# Designing a nanobody against MthTI

A lone proline sits in a loop at one site on the type II restriction enzyme MthTI, sharing that surface with strands and helices rich in acidic side chains. What should a nanobody offer it?

Target sequence: MSNLLQAIMNIKSIQERNLGSYKGVQDSKNRMNQMGVTLEVFLKDAFCNTFDIENKDLVYSEYFSYLGNQNNPPDMILKGGDAVEVKKITGIKTSIQLNSSYPKSKLFVSDSRITEACKNCEDWEVKDIIYAIGTIPNRVLKLMFFVYGDCYAASPSIYQRIVEEVKGGLHSTGLEFSETNELGRINRVDPLGITDLRVRGMWIIKHPIKVFKNIIPPESIKNNNFNLIALMKAEKYKQFPKKDRKRIEAEDNIEVTDVKIKDPDNPAKLLDSVLVRYDEI

Starting nanobody: EVQLVESGGGVVQPGGSLRLSCAASGFTFSSYEMSWVRQAPGKGPEWVSRISGSGGYTLYADSVKGRFTISRDNSKNTLYLQMNSLRPEDTALYYCARWIVEYKTFDSSSQGTLVTVSS

Here is the predicted structure of the unmutated complex.
């Protein structure tokens, strides 16, 4: 079975073998999709160690219980392991769009946005979710940030209370209201009754480099060829197989450090966490 | 007007089980997080468990984890607490409440049902 620690070590290994060549580096004149592989394929290969294998789908079926589509979270589920949500952006100043789905601290099988195939891929009720955020300026992967949802997003009740308050406000307008997959729809708001107002929640979240700048100084990533950063609770790190923890702690050029982060549910509290870094200068 | 009416309390031996119910009316039940709170004789209130409006998210006090299960049936406007492996220290007045996460307070609560765990 694969996990994030294995993926990090596999990314380090391929970076050392193919310095300056994530397949899209030489395809400078085209959009992101023409760099040779997508970020999603890069990440699947990271978990499976399949960067140079022709029959990747056979190996993928051994390591993933679910591979998704671009419209439904998550993008992948590791067999007996974590869910992964992939986001690609061109710069760290851009907030990350989550669309109509608030950010998730955990993935629940009851989530209305996941597919039936995802619900049935394993016997599960709750999974940890990794936000895998690739920063790809000019078609070159410069930053790969893995952050667990419970380090980054608040508990669902915090977001659900806001949704319920907004829906309550829409109901109280006295106008004709119908519920949607979004927040709602107020119908026939004009005298002729020909205009509807769609009310959408467009959830966005700050890039984790901005959120965690106190433990990741901007100068420590500036001008590097590639940075890999992973952030997880200390209790999650301890759940990885001991051999994988020992391997990554022994790797040259990988730093594994204990840090404290603010609890997303209560910023007055600190969480014991583990920061993993691979910086390629 | 918000009303919360609980039932299911009683006397049970250590290791036994009870199921509490809380019937809700006067508000959109499915829109609110609900909690169970208990108060032992001579003590202040102790939060026991919380459940989201949809029922998809639950939280427990450490003292009851693995023994108690909170649930809800939004079609019946009813909140439940299944209490297993009961201990004498679980003896308390149990009541249900609407929970306001942002203010960490209850804005409505029931009168309570007594649970006594004794030989």
């Amino acid at each position: 079975m694969s996990n994030l620690l294995q993926a990090i070590m596999n990314i380090k290994s391929i970076q050392e073998r193919n310095l300056g060549s994530y397949k899209g580096v030489q395809d400078s004149k085209n959009r992101m999709n023409q760099m040779g592989v997508t970020l999603e394929v890069f990440l699947k290969d990271a978990f499976c160690n399949t960067f140079d294998i022709e029959n990747k789908d056979l190996v993928y079926s051994e390591y993933f219980s679910y591979l998704g589509n671009q419209n439904n979270p998550p993008d992948m589920i590791l067999k007996g392991g974590d869910a992964v949500e992939v986001k690609k952006i061109t710069g760290i100043k851009t907030s990350i769009q989550l669309n109509s789905s608030y950010p998730k601290s955990k993935l629940f099988v009851s989530d209305s946005r996941i597919t039936e195939a995802c619900k049935n891929c394993e016997d599960w009720e709750v999974k940890d979710i990794i936000y895998a955020i690739g920063t790809i300026p000019n078609r070159v992967l410069k930053l790969m940030f893995f952050v667990y949802g419970d380090c980054y997003a608040a508990s669902p009740s915090i977001y659900q209370r806001i949704v319920e308050e907004v829906k309550g406000g829409l109901h109280s307008t006295g106008l004709e209201f119908s519920e949607t997959n979004e927040l709602g729809r107020i119908n026939r708001v004009d005298p002729l009754g020909i205009t509807d107002l769609r009310v959408r929640g467009m959830w966005i979240i700050k890039h984790p480099i901005k959120v965690f700048k106190n433990i990741i100084p901007p100068e420590s990533i500036k001008n590097n060829n590639f940075n890999l950063i992973a952030l997880m609770k200390a209790e999650k790190y301890k759940q990885f197989p001991k051999k994988d923890r020992k391997r990554i702690e022994a790797e040259d050029n990988i730093e594994v450090t204990d840090v404290k982060i603010k609890d997303p549910d209560n910023p007055a509290k600190l969480l014991d966490s583990v920061l993993v870094r691979y910086d390629e200068i | 007007e918000v009303q919360l009416v609980e039932s299911g309390g009683g006397v049970v031996q250590p290791g036994g089980s009870l199921r509490l119910s809380c019937a809700a009316s006067g508000f959109t039940f499915s829109s609110y997080e609900m909690s169970w709170v208990r108060q032992a004789p001579g003590k202040g209130p102790e939060w026991v468990s919380r459940i989201s409006g949809s029922g998809g998210y639950t939280l427990y006090a450490d003292s009851v984890k693995g023994r108690f299960t909170i649930s809800r049936d939004n079609s019946k406007n009813t909140l439940y607490l299944q209490m297993n492996s009961l201990r004498p220290e679980d003896t308390a007045l149990y009541y249900c409440a609407r929970w306001i996460v942002e203010y960490k307070t209850f804005d409505s609560s029931s009168q309570g049902t007594l649970v006594t765990v004794s030989s």

All structures here are computed, and each mutation's effect is deduced from how a predicted interface is rated, with nothing measured. Numbering runs sequentially along each chain, without an antibody scheme. Mutations are always in the binder, and each step is compared with the incumbent, the best design so far. The starting nanobody has no reliable placement on the target.

## Step 1: Glu33Tyr, Glu102Asp

What comes of making one glutamate aromatic and shortening another?

Result: The design ranks as poorly as the start, which stays. Neither docks convincingly, so there are no contacts to interpret.

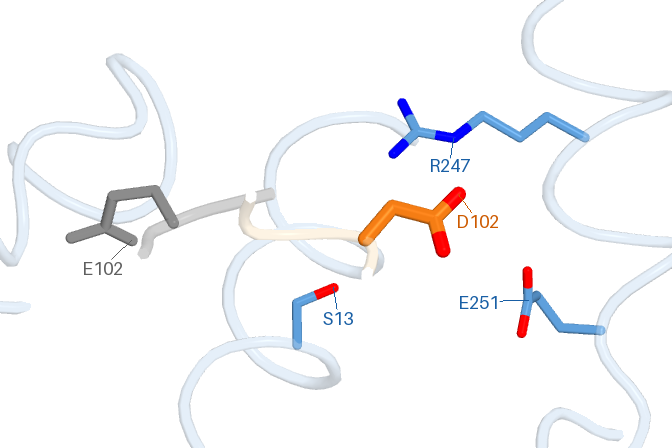
Glu102Asp with target Ser13, Arg247 and Glu251, showing the old side chain in gray, the new in orange and the target in blue. These views use one predicted model apiece and draw its polar contacts as dashes; the description keeps to bonds found in a majority of the models.

## Step 2: Ser30Lys, Ser54Lys, Gly56Ser, Val101Tyr, Tyr103Asp

What if all three binding loops change together?

Result: This ranks better and becomes the incumbent. A defined pose appears, with binder Lys54 hydrogen-bonding to the backbone of target Glu249, Glu251 and Ile254, an acidic stretch that plausibly suits lysine. Binder Ser56 hydrogen-bonds to target Glu255, and Tyr101 rests against target Lys260 and Leu270. Lys30 and Asp103 make little or no contact, though no mutation can be credited alone.

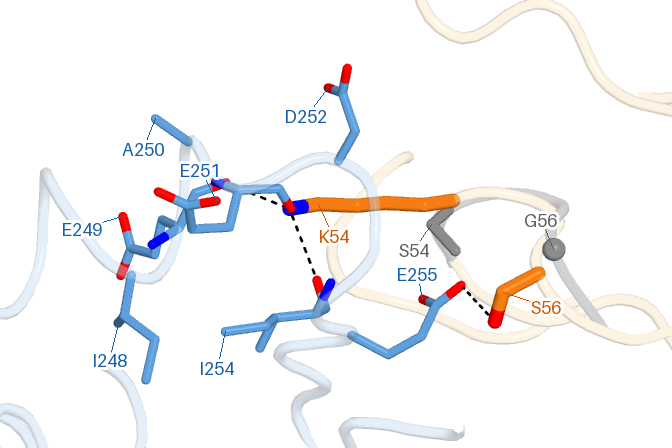
Ser54Lys and Gly56Ser with target Glu249, Glu251, Ile254 and Glu255.

## Step 3: Ser31His, Lys54Asn, Tyr101Trp

How do two bulkier residues and a neutral amide fare?

Result: They score below the incumbent, and the pose becomes uncertain. Asparagine may lack the reach for lysine's hydrogen bonds, but the other mutations could disturb Tyr101's packing or Ser31's backbone bond to target Asp258.

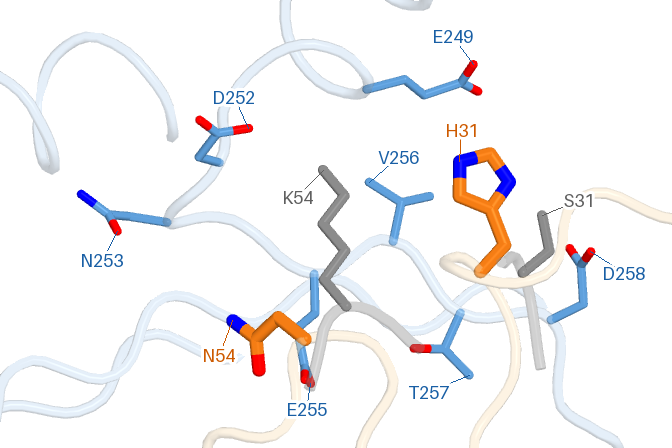
Lys54Asn and Ser31His with target Glu249, Glu255 and Asp258.

## Step 4: Lys54Tyr, Tyr57Asn, Glu102Phe

What follows from redistributing aromatic rings?

Result: The modelled interaction gets weaker, with no dependable placement. Removing Lys54's amine may matter, as may losing the ring that lies against target Ser220 and Arg277, or putting phenylalanine beside target Asn214.

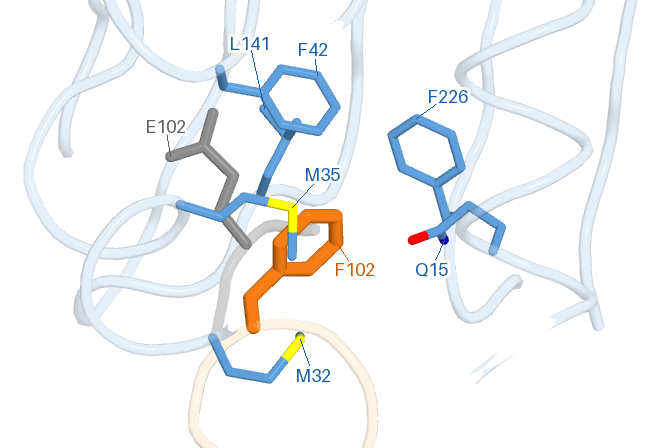
Glu102Phe with target Met32, Met35, Phe42 and Phe226.

## Step 5: Glu33Trp, Glu102Gly, Thr105Leu, Phe106Asp, Asp107Gln

Where does a tryptophan plus a rebuilt third loop lead?

Result: The design ranks far better, and all five mutations carry forward. Glu33 only grazes target Thr257, whereas Trp33 covers both it and Pro217, the loop proline. Binder Trp99 also reaches that proline, whose ring suits aromatic faces. Gly102 bonds backbone to backbone with target Asn214, and binder Tyr57 gains a hydrogen bond to target Asp279. The gain belongs to the group.

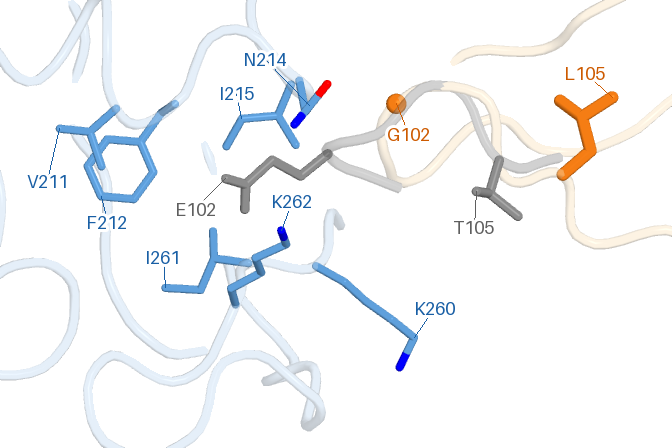
Glu102Gly and Thr105Leu with target Asn214, Ile215 and Lys260.

## Step 6: Trp99Lys

How does a positive charge compare with an indole ring here?

Result: The modelled interaction gets far weaker. Trp99 nestles against target Asn214, Ile215 and Pro217, and with lysine no reliable pose remains. A thin, charged chain probably cannot replace that broad surface.

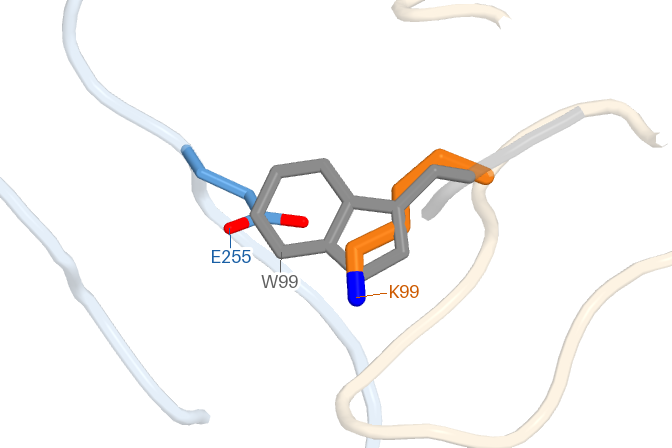
Trp99Lys with target Glu255.

## Step 7: Leu59Tyr, Leu105Phe

What happens when two leucines become aromatic?

Result: The ranking is essentially unchanged, and the incumbent stays. Position 59 trades target Pro217 for Ser220 while keeping Glu219. Binder Trp47 and Arg50 gain contacts as Lys54, Gly55 and Tyr57 lose some, perhaps an even exchange. Position 105 has no lasting contact either way.

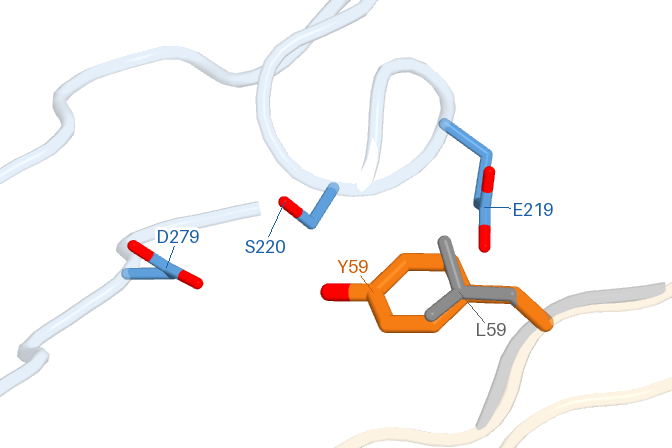
Leu59Tyr with target Glu219, Ser220 and Asp279.

## Step 8: Lys104Thr, Leu105Phe

And if Phe105 comes with a neighbouring threonine instead?

Result: The pair scores slightly below the incumbent. Neither position steadily touches the target, before or after, so contacts leave the dip unexplained.

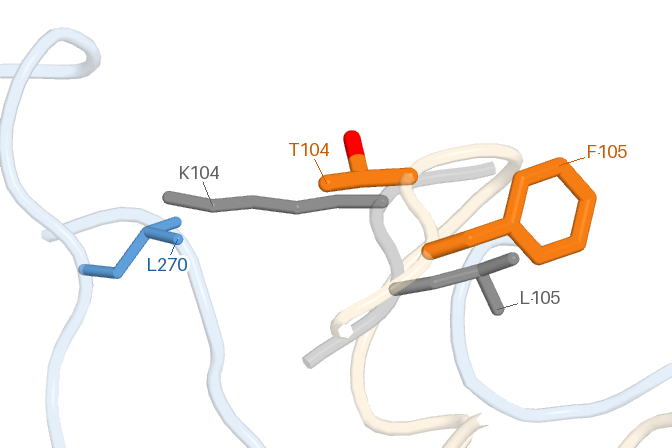
Lys104Thr and Leu105Phe with target Leu270.

## Step 9: Leu59Tyr, Ile100Phe

How does Tyr59 do alongside a ring at position 100?

Result: This ranks worse. The shifts of step 7 recur, while Phe100 keeps the backbone bond to target Lys260 and adds contact with Val259. That comparison casts suspicion on phenylalanine, although its contacts reveal no defect.

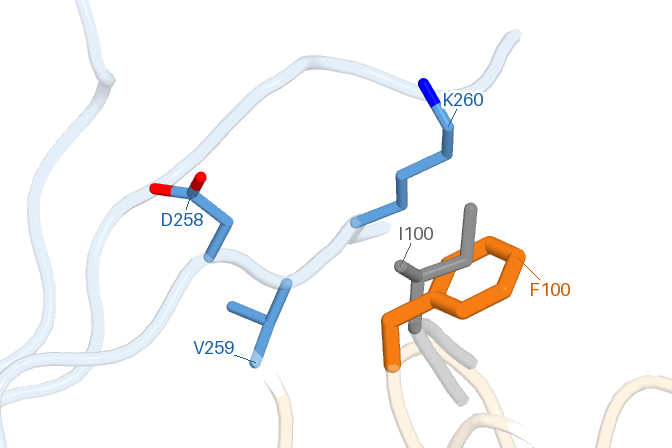
Ile100Phe with target Asp258, Val259 and Lys260.

## Step 10: Leu59Tyr, Lys104Thr

What do these two familiar mutations do together?

Result: The modelled interaction gets far stronger, giving a new incumbent. Tyr59 again meets target Glu219 and Ser220, with binder Trp47 reaching Glu219 and binder Arg50 reaching Pro217. Binder Trp33 now hydrogen-bonds to target Thr257, while Lys54 and Tyr57 shed some packing. Thr104 has no stable contact. Since neither mutation brings a gain in its earlier pairings, they may depend on each other.

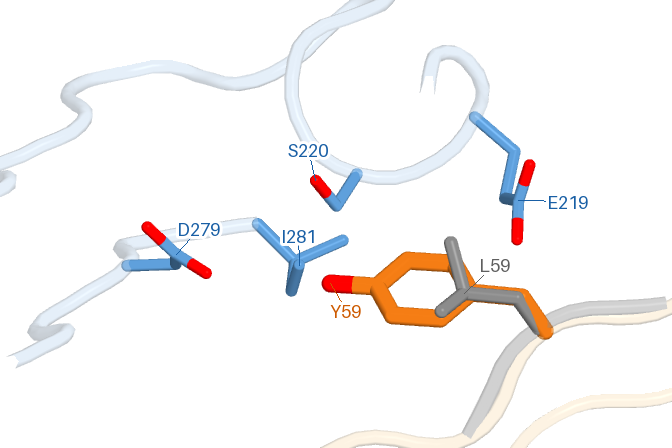
Leu59Tyr with target Glu219, Ser220, Asp279 and Ile281.

## Step 11: Leu105Phe

What does this ring do by itself?

Result: It scores about level with the incumbent and is not kept. Neither side chain engages the target consistently, which fits the indifference.

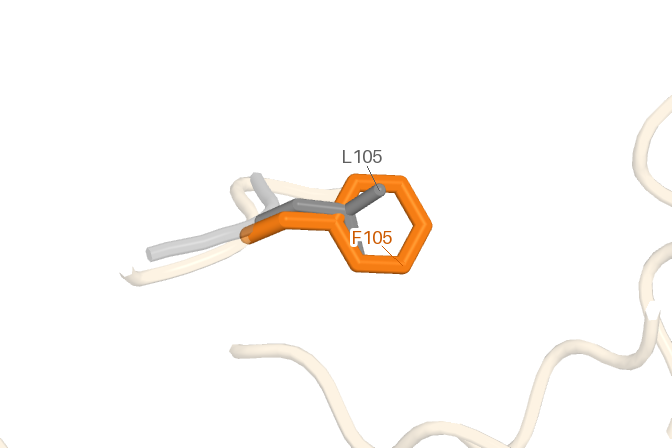
Leu105Phe, with no target residue near enough to draw.

## Step 12: Lys30Ser, Thr104Lys

What if two starting residues return?

Result: The design ranks worse. Neither position holds a target contact, yet binder Trp33 loses its hydrogen bond to target Thr257. This suggests an indirect effect of either mutation or both.

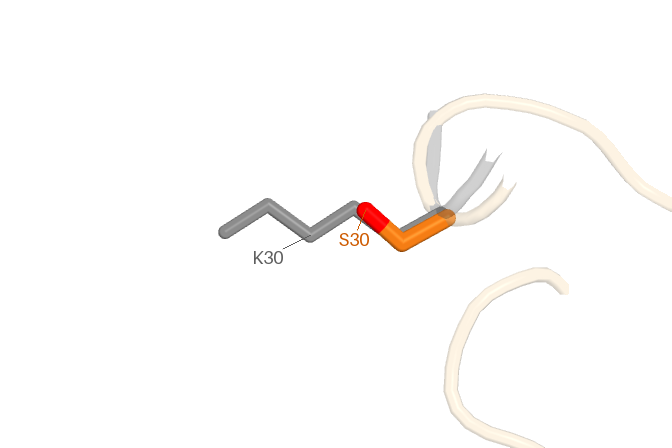
Lys30Ser, with no target residue close enough to show.

## Step 13: Tyr59Leu, Thr104Lys, Leu105Phe

How does reversing step 10 play out with Phe105 added?

Result: It scores far below the incumbent. Leu59 returns to target Pro217, and binder Arg50 loses both that proline and its salt bridge to target Glu219. Binder Trp47 also leaves Glu219. Contacts regained by Tyr57 apparently cannot compensate.

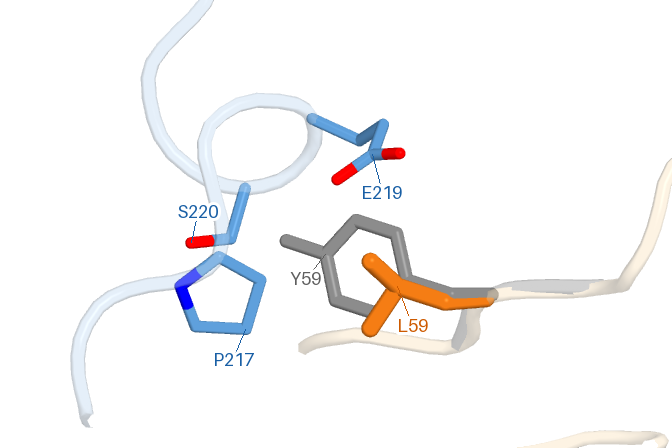
Tyr59Leu with target Pro217, Glu219 and Ser220.

## Step 14: Ile100Phe, Thr104Lys, Leu105Phe

What if Tyr59 stays while the third loop takes two rings and a lysine?

Result: The modelled interaction gets weaker. Phe100 holds target Lys260 but lacks the contact Ile100 now makes with Val259, and binder Trp99 loses its hydrogen bond to the backbone of target Ile215. Given step 11, Phe100 and Lys104 are the likelier causes.

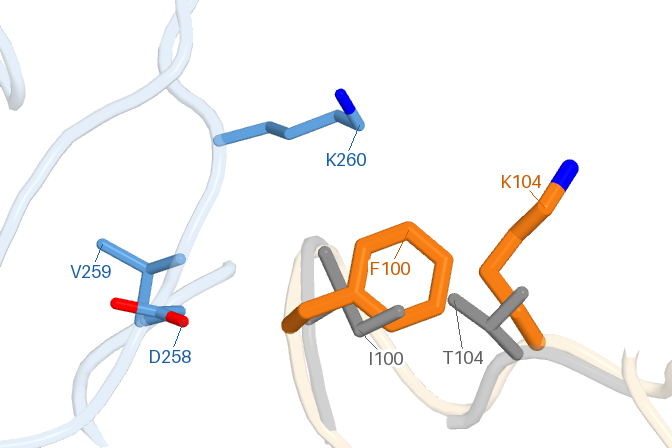
Ile100Phe and Thr104Lys with target Asp258, Val259 and Lys260.

## What this target wants

The best design comes from step 10 and ranks far better than the start, with a confidently predicted interface.

Final sequence: EVQLVESGGGVVQPGGSLRLSCAASGFTFKSYWMSWVRQAPGKGPEWVSRISGKGSYTYYADSVKGRFTISRDNSKNTLYLQMNSLRPEDTALYYCARWIYGDTLDQSSSQGTLVTVSS

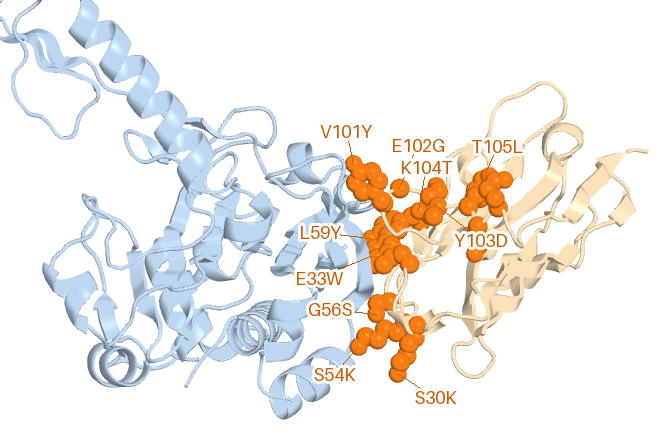
The final complex, with the target pale blue, the binder pale orange and side chains that differ from the start as orange spheres.

The predictions favor broad aromatic faces around target Pro217, supplied by binder Trp33 and Trp99. They favor hydrogen-bond donors from binder Ser52 through Ser56 around target Glu255, with a long lysine at 54 reaching the nearby backbone and Tyr57 lying against target Asp279. Binder Trp47, Arg50 and Tyr59 offer rings and a positive charge to target Glu219, with Tyr59 paying off only alongside Thr104. In the third loop, branched Ile100, aromatic Tyr101 and small Gly102 together span target Lys260 and Asn214.

The predictions disfavor lysine at binder position 99 most clearly. On evidence from combined mutations, they also argue against replacing Lys54, placing phenylalanine at 100, or restoring lysine at 104 once Tyr59 is present.